# An antibody Fv against a RelE/StbE family toxin

## The starting interface

The starting design is an antibody Fv that sits on a mostly helical surface of its target, a RelE/StbE family addiction module toxin from Parabacteroides. All structures and binding effects described here are computed, not observed.

Target: MEIVWSSFATEGLFSILEYVETDFGSRVSQRVYTDIMGYIETLTKFPNLGIHDDIFSTETLEVRYLLCKQNIIYYLIYKETIYLLSIANSNQSSDRIRKVIADYLRLYK

Starting design: VH: EVQLEESGPELVKPGASVKISCKASGYFFAVAQINWLRQKPGQGLEWIGWVRADFINYNEKFKDKATLTADTSSSIVYMHLSSLTSDDNAVYFCTRYRHHRGFDYWGEGTLLTVSS VL: DILMTQTPLSLPVSLGDQASISCRSSQSLINSDGNNRLEWYLQKPGQSPTLLIYKGSYRHSGVPDRFSGSGSGTDFTLKISRVEAEDLGVYYCFQSVDDMYTFGAGTKLEVK

This is the structural model for those sequences.
């Protein structure tokens, strides 16, 4: 199954890696990258691995999320494609994360 | 220490192609973008595109001119410029971009001269 | 594309003067994280550009405190409190708030 990255998901990943490198060094940042990318790769085989999100899901758009340690990966499945919506640290406000997802979904319908 | 080493100056004929490189060292290559910029003689800076791990983005203006690739195992980014004309005469910079800090490290620039 | 308009394009000064450079964007540069994706760069003659200010107002390491950035959203200003000879060159603003990164046209700071 194909994976398509939103700019919000890509930017979220970059932000996490930059903070981790600054605070914990390049070795830890590389491990975080490998862990997140490993979870995303697993979705190509097991797209329903994440937890269903009732707030953003519709009859035609199923939104799910994965927890990768302290990071949350939001995605949806549409027409045999996985769309990564957001990657963010779980310590962020749920209102901020919800706003980002809502803004993304508004752009795509 | 972070370093960006660009390949040396290029002198080429019109219609040719060239591949210039930027070797990054001193950091985990995937955490930051490597961007390419163009500066024509006496002119300002233009953004061409960036590479980060397997992600690539282009300025639409350059999509038919430039192709970016990376060898992540060696931490080298390549830019292939095709169908060269005198309009492509410029210095080409590689530079590292971090979203929380900007372009913090720069290559020395690669001078490209297209002459008949 | 986000248009970045710098004014003035040329700024002649006497050494010791205060200098002020404006950058205006056609769209807000505030990212989803609440930060401005606006930087200022100086390019001295014959050199690669160097970073001065990031997030609109934070000085990069090693940048003298005579440089200050201010503004938010669409209007940004770079100020130099006392221009020194080493400050001469071309100043660029830059945005990365969307996928199409753009530079301003540049402001040449030069001696009268």
């Amino acid at each position: 199954m194909e994976i398509v990255w939103s700019s919000f998901a890509t930017e979220g990943l970059f932000s996490i890696l930059e903070y981790v490198e600054t605070d914990f060094g390049s070795r830890v940042s590389q491990r975080v990258y490998t862990d997140i990318m490993g979870y995303i790769e697993t979705l190509t085989k097991f797209p329903n691995l994440g937890i269903h999100d009732d707030i953003f899901s519709t009859e035609t758009l199923e939104v799910r999320y994965l927890l990768c340690k302290q990071n949350i990966i939001y995605y949806l499945i549409y027409k045999e494609t996985i769309y990564l919506l957001s990657i963010a640290n779980s310590n962020q406000s749920s209102d901020r994360i919800r706003k980002v997802i809502a803004d993304y979904l508004r752009l795509y319908k | 220490e972070v370093q960006l080493e660009e390949s040396g100056p290029e002198l080429v004929k019109p219609g040719a192609s060239v591949k210039i490189s930027c070797k990054a060292s001193g950091y985990f290559f995937a955490v930051a973008q490597i961007n390419w910029l163009r500066q024509k003689p006496g002119q300002g800076l233009e953004w061409i595109g960036w590479v980060r791990a397997d992600f690539i983005n282009y300025n639409e203006k350059f999509k038919d001119k430039a192709t970016l690739t990376a060898d992540t195992s060696s931490s080298i980014v390549y830019m292939h410029l095709s169908s060269l004309t005198s309009d492509d005469n410029a210095v080409y910079f590689c530079t590292r971009y971090r979203h929380h800090r900007g372009f913090d490290y720069w290559g020395e620039g690669t001078l490209l001269t297209v002459s008949s | 594309d986000i248009l970045m308009t710098q004014t003035p394009l040329s700024l002649p000064v006497s050494l010791g003067d205060q200098a002020s450079i404006s950058c205006r964007s056609s769209q807000s540069l505030i990212n989803s994280d609440g930060n401005n994706r606006l930087e200022w760069y100086l390019q001295k003659p014959g050199q690669s550009p160097t970073l001065l200010i990031y997030k609109g107002s934070y000085r990069h390491s090693g940048v003298p405190d005579r440089f200050s950035g201010s503004g938010s959203g669409t209007d940004f200003t770079l100020k130099i409190s006392r221009v020194e000879a080493e400050d001469l060159g071309v100043y660029y603003c830059f945005q990365s708030v969307d996928d199409m990164y753009t530079f301003g046209a540049g402001t040449k700071l030069e001696v009268k």

Residues are numbered sequentially along each chain, not by an antibody convention. In CDR-H1, heavy Phe28 lies against target Ser26, Ser29, Gln30 and Tyr33. In CDR-H2, heavy Arg52 and Phe55 meet target Phe14 and Trp5, respectively. CDR-H3 gathers around target Glu18, while light Asn31 and Arg37 make polar contacts with target Glu11.

## The heavy chain near target Trp5, Phe14 and Glu18

The first design combines heavy Gln33→Trp with heavy Arg98→His and scores below the start. Gln33 has no stable partner, whereas Arg98 rests against target Glu18. The altered Fv cannot be placed reliably, so neither the added bulk nor the lost arginine can be singled out.

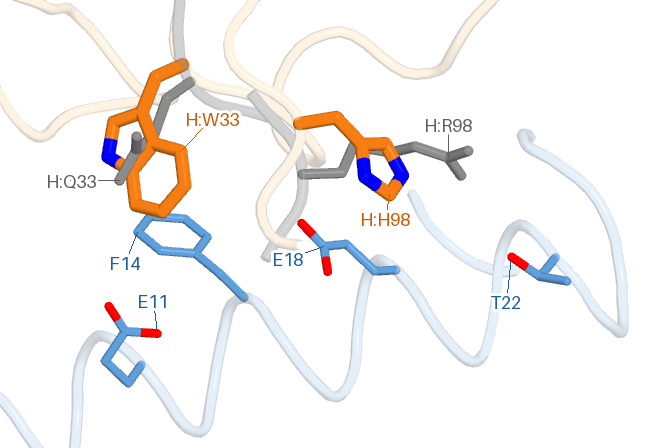
Heavy Gln33→Trp and Arg98→His near target Glu11, Phe14, Glu18 and Thr22, with old side chains gray, new ones orange and target residues blue. These views use one predicted model apiece and draw its polar contacts as dashes; the text goes by what most predictions agree on, which may be fewer bonds.

Heavy Phe55→Leu is predicted to be harmful. Phenylalanine touches target Trp5, and the leucine design yields no dependable binding geometry. A flat aromatic ring may suit the indole better than a branched side chain does.

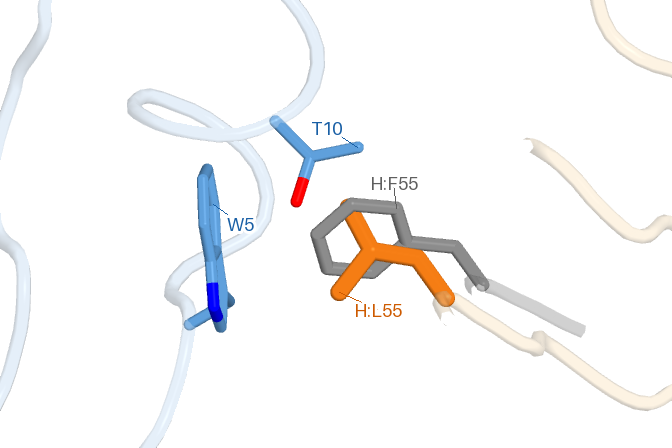
Heavy Phe55→Leu beside target Trp5 and Thr10.

With heavy Arg52→Leu, predicted affinity falls, and the start remains the current lead. Arginine lies against target Phe14, while the leucine complex is too uncertain to interpret. Hydrophobicity alone is apparently insufficient beside this ring.

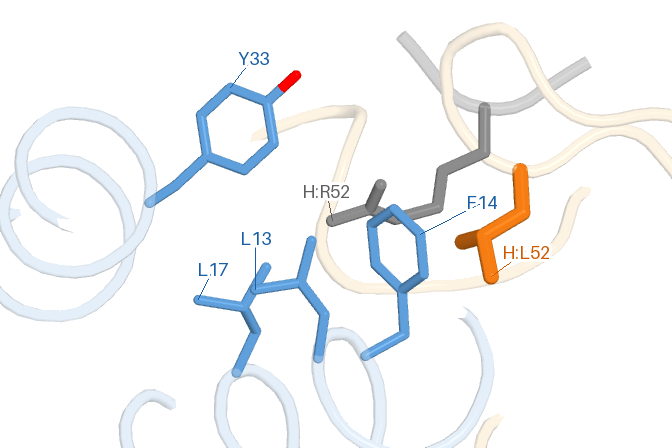
Heavy Arg52→Leu with target Leu13, Phe14, Leu17 and Tyr33.

## CDR-L1 and the surface around target Phe14

Light Ser32→Tyr scores above the start and is carried forward. Serine makes no lasting contact, but tyrosine reaches target Phe8 and forms a backbone hydrogen bond with target Arg96. The larger ring plausibly extends the interface onto unused surface.

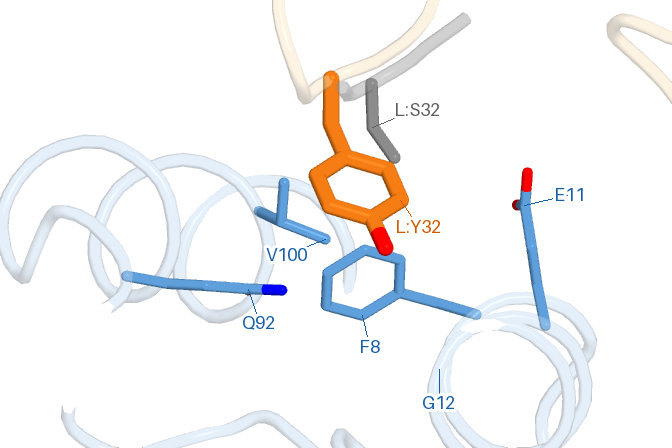
Light Ser32→Tyr among target Phe8, Glu11, Gly12, Gln92 and Val100.

Heavy Arg52→Leu, made on this new background, decreases predicted affinity. In the current lead, the arginine both contacts target Phe14 and forms a salt bridge with target Glu18. Leucine cannot supply that charge, although its placement again remains unresolved.

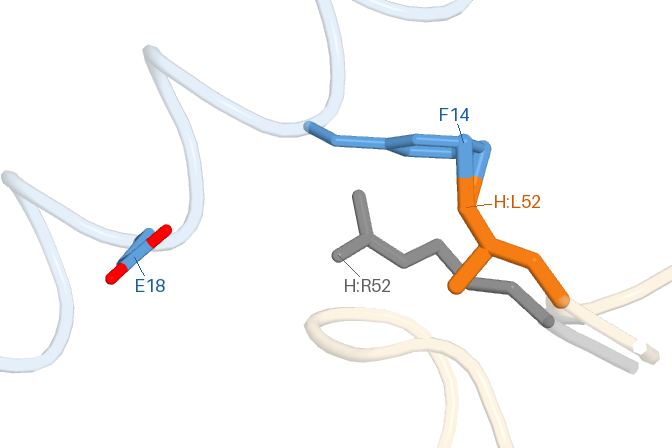
Heavy Arg52→Leu near target Phe14 and Glu18.

With heavy His99→Met, predicted affinity rises sharply, and this design becomes the current lead. Histidine offers only a backbone hydrogen bond to target Glu18. Methionine keeps it and also settles against target Glu11, Phe14, Ser15 and Glu18. Its flexible chain probably follows the helix surface well enough to outweigh a lost hydrogen bond between light Asn31 and target Glu11.

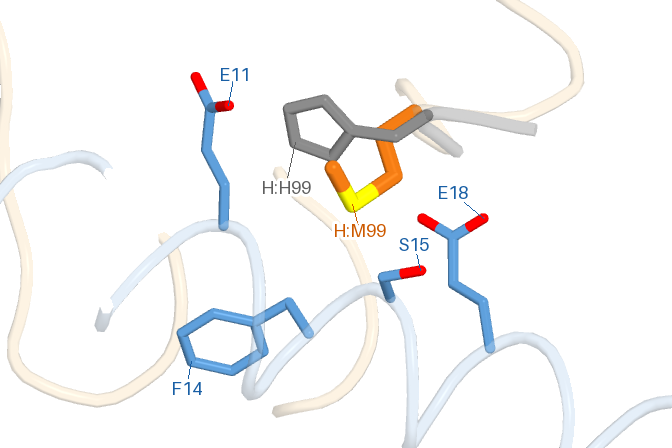
Heavy His99→Met against target Glu11, Phe14, Ser15 and Glu18.

Heavy Phe55→Ser together with light Gly34→Phe scores far below the current lead. Serine gives up the ring's contacts with target Trp5 and Phe14, while light Phe34 finds target Lys99. Heavy Ala53 also parts from target Phe14, heavy Met99 loses its packing against target Glu18, and light Tyr32 loses its bond to target Arg96. Removal of the heavy-chain ring is a plausible cause, given the earlier leucine result, but this design does not separate the substitutions.

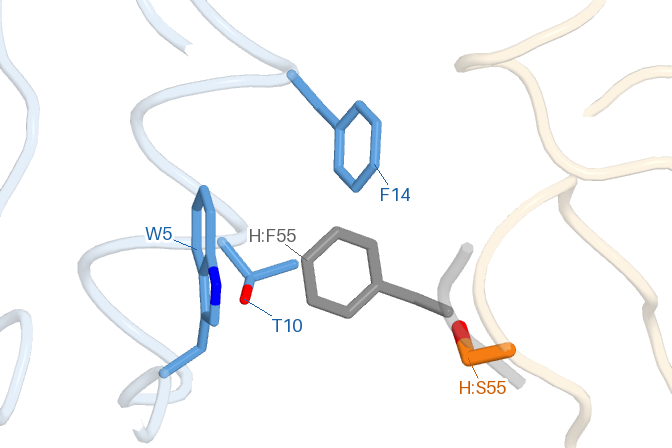
Heavy Phe55→Ser beside target Trp5, Thr10 and Phe14.

## CDR-H1 along the target helices

Heavy Phe28→His lowers predicted affinity. Phenylalanine spans target Ser26, Ser29, Gln30 and Tyr33, with a backbone hydrogen bond to target Glu21. Histidine gains a hydrogen bond to Gln30 but covers only Ser26 and Gln30, and heavy Ala30 loses target Tyr33. The new polar bond seems not to repay the reduced coverage.

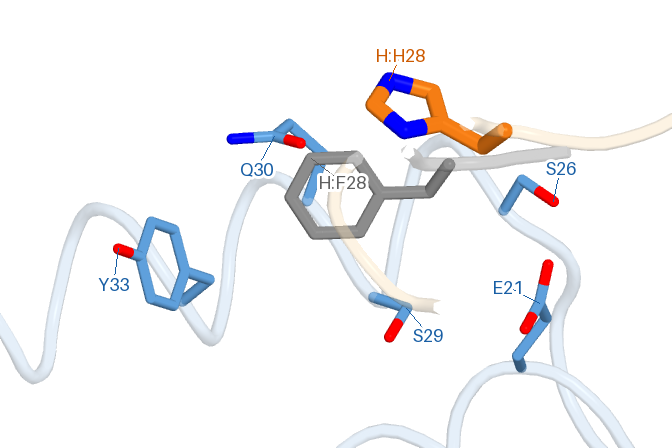
Heavy Phe28→His with target Glu21, Ser26, Ser29, Gln30 and Tyr33.

Heavy Ala32→Phe is predicted to be helpful and joins the current lead. Where alanine has no consistent contact, the ring lies against target Glu18 and Glu21, presumably using the nonpolar stems of these acidic side chains. Heavy Phe28 gains a backbone hydrogen bond to target Ser26, and heavy Val31 meets target Glu21. In exchange, heavy Arg98 leaves target Glu18 and heavy His100 leaves target Ser15.

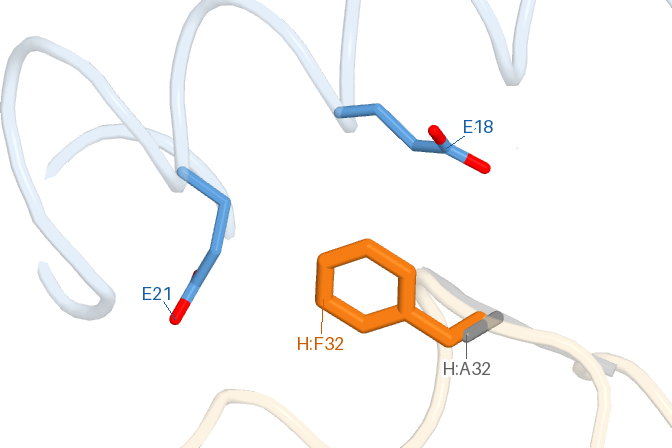
Heavy Ala32→Phe beside target Glu18 and Glu21.

Heavy Phe28→Tyr is predicted to be harmless but brings no gain, so phenylalanine stays. Tyrosine reproduces the same packing and backbone hydrogen bonds, suggesting that the six-membered ring does the work and the hydroxyl adds little.

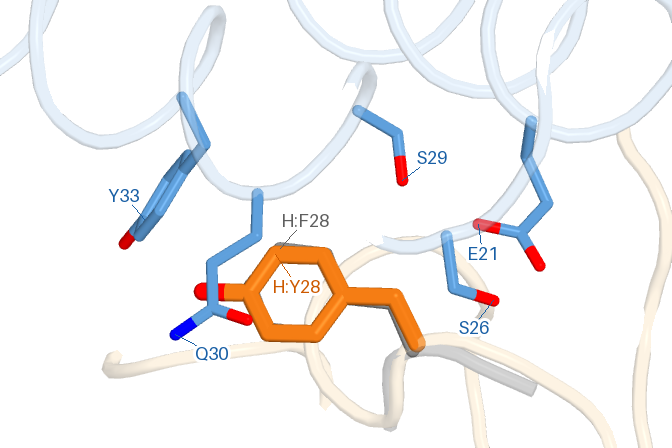
Heavy Phe28→Tyr with target Glu21, Ser26, Ser29, Gln30 and Tyr33.

## CDR-H2 and the target's aromatic residues

With heavy Arg52→Gln, predicted affinity falls steeply. Glutamine still touches target Phe14, although neighboring heavy Ala53 no longer does, and so small a change hardly explains the outcome. Since leucine also fares poorly, arginine's length and positive charge may both matter, perhaps through a cation–π interaction.

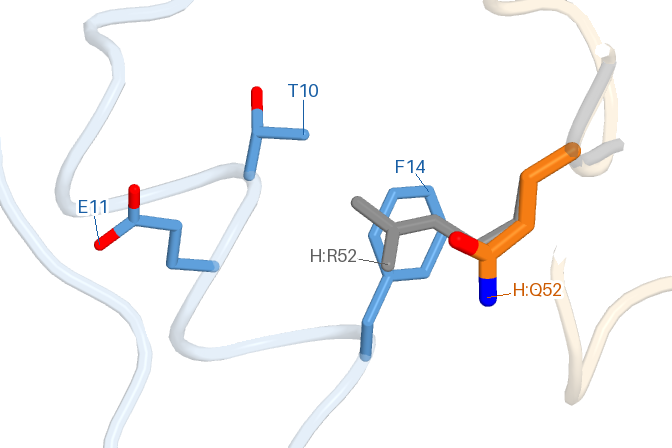
Heavy Arg52→Gln near target Thr10, Glu11 and Phe14.

Pairing heavy Arg52→Gln with light Asp33→Tyr scores below the current lead, though less severely than glutamine alone. Light Asp33 only grazes target Arg96, and tyrosine just brushes target Glu11, Gly12 and Arg96. Heavy Gln52 keeps target Phe14, heavy Ala53 again loses it, and heavy Phe28 loses its backbone bond to target Glu21. Partial compensation may come indirectly from CDR-H3, where heavy Arg98 gains a salt bridge with target Glu18 and heavy His100 hydrogen-bonds to target Ser15 and Glu18.

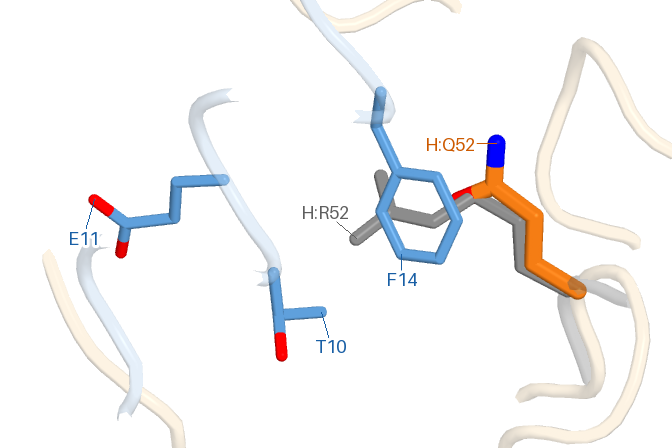
Heavy Arg52→Gln in the paired design, with target Thr10, Glu11 and Phe14.

Heavy Ala30→Pro with heavy Asp54→Phe increases predicted affinity, and both are kept. Proline preserves alanine's contact with target Tyr33 and may stiffen the loop. Aspartate only skims that tyrosine, whereas phenylalanine engages target Trp5 and Met37, a natural hydrophobic match. Either substitution, or both, could account for the gain.

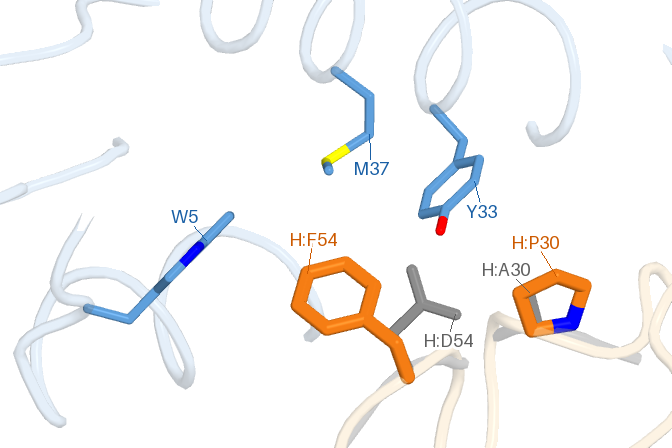
Heavy Ala30→Pro and Asp54→Phe with target Trp5, Tyr33 and Met37.

## The light-chain loops and CDR-H3

Light Asp33→Tyr with light Asp99→Ser leaves predicted affinity about unchanged, and neither is adopted. Neither aspartate holds the target in the current lead, nor does the new serine. Light Tyr33 leans on target Arg96 and light Tyr32 gains target Val100, showing that extra contacts need not bring a net benefit.

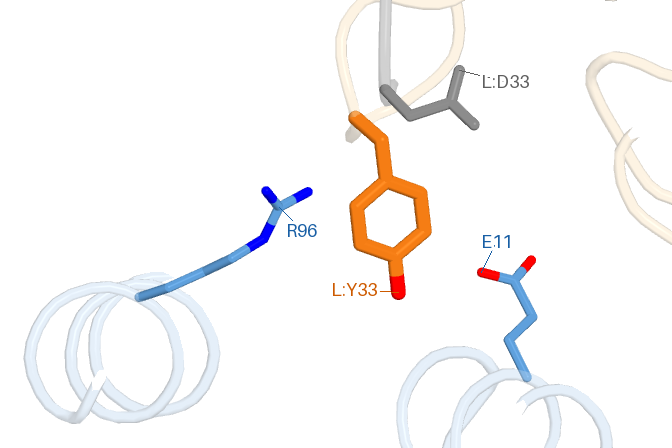
Light Asp33→Tyr near target Glu11 and Arg96.

Heavy Met99→Gln scores about level with the current lead, so methionine remains. Glutamine keeps the contact with target Glu11 and the backbone bond to target Glu18. It trades packing against target Phe14 and Glu18 for hydrogen bonds to target Ser15 and the Glu11 backbone, apparently an even exchange.

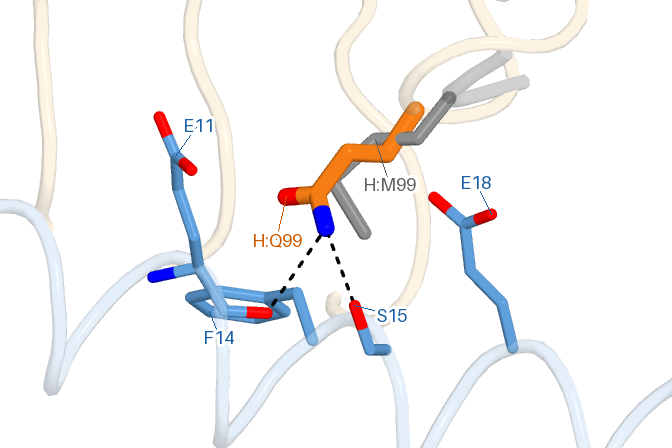
Heavy Met99→Gln against target Glu11, Phe14, Ser15 and Glu18.

## The complete interface

The best design carries light Ser32→Tyr and heavy Ala30→Pro, Ala32→Phe, Asp54→Phe and His99→Met. It scores far above the start, and its interface is modelled with confidence.

Final design: VH: EVQLEESGPELVKPGASVKISCKASGYFFPVFQINWLRQKPGQGLEWIGWVRAFFINYNEKFKDKATLTADTSSSIVYMHLSSLTSDDNAVYFCTRYRMHRGFDYWGEGTLLTVSS VL: DILMTQTPLSLPVSLGDQASISCRSSQSLINYDGNNRLEWYLQKPGQSPTLLIYKGSYRHSGVPDRFSGSGSGTDFTLKISRVEAEDLGVYYCFQSVDDMYTFGAGTKLEVK

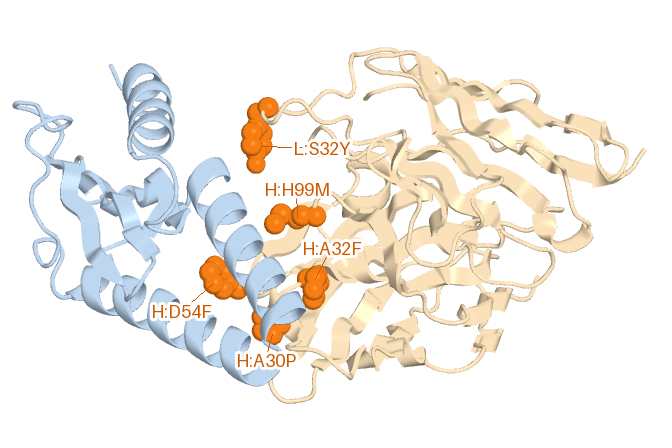
The final complex, with the target pale blue, the binder pale orange and side chains that differ from the start shown as orange spheres.

The predictions favor an interface carried by the heavy chain and rich in aromatic rings. They prefer phenylalanine or tyrosine at heavy 28 beside target Tyr33, phenylalanine at heavy 32 over target Glu18 and Glu21, and phenylalanine at heavy 55 against target Trp5 and Phe14. Heavy Pro30 and Phe54 are favored as a pair. Heavy 52 does best as arginine, and heavy 99 as a long, flexible residue, either methionine or glutamine. Light Tyr32 is predicted to help when introduced, although it is not among the final model's main contacts.

The predictions argue against replacing heavy Arg52 with leucine or glutamine, removing the ring at heavy 55, placing histidine at heavy 28, or combining heavy Trp33 with heavy His98.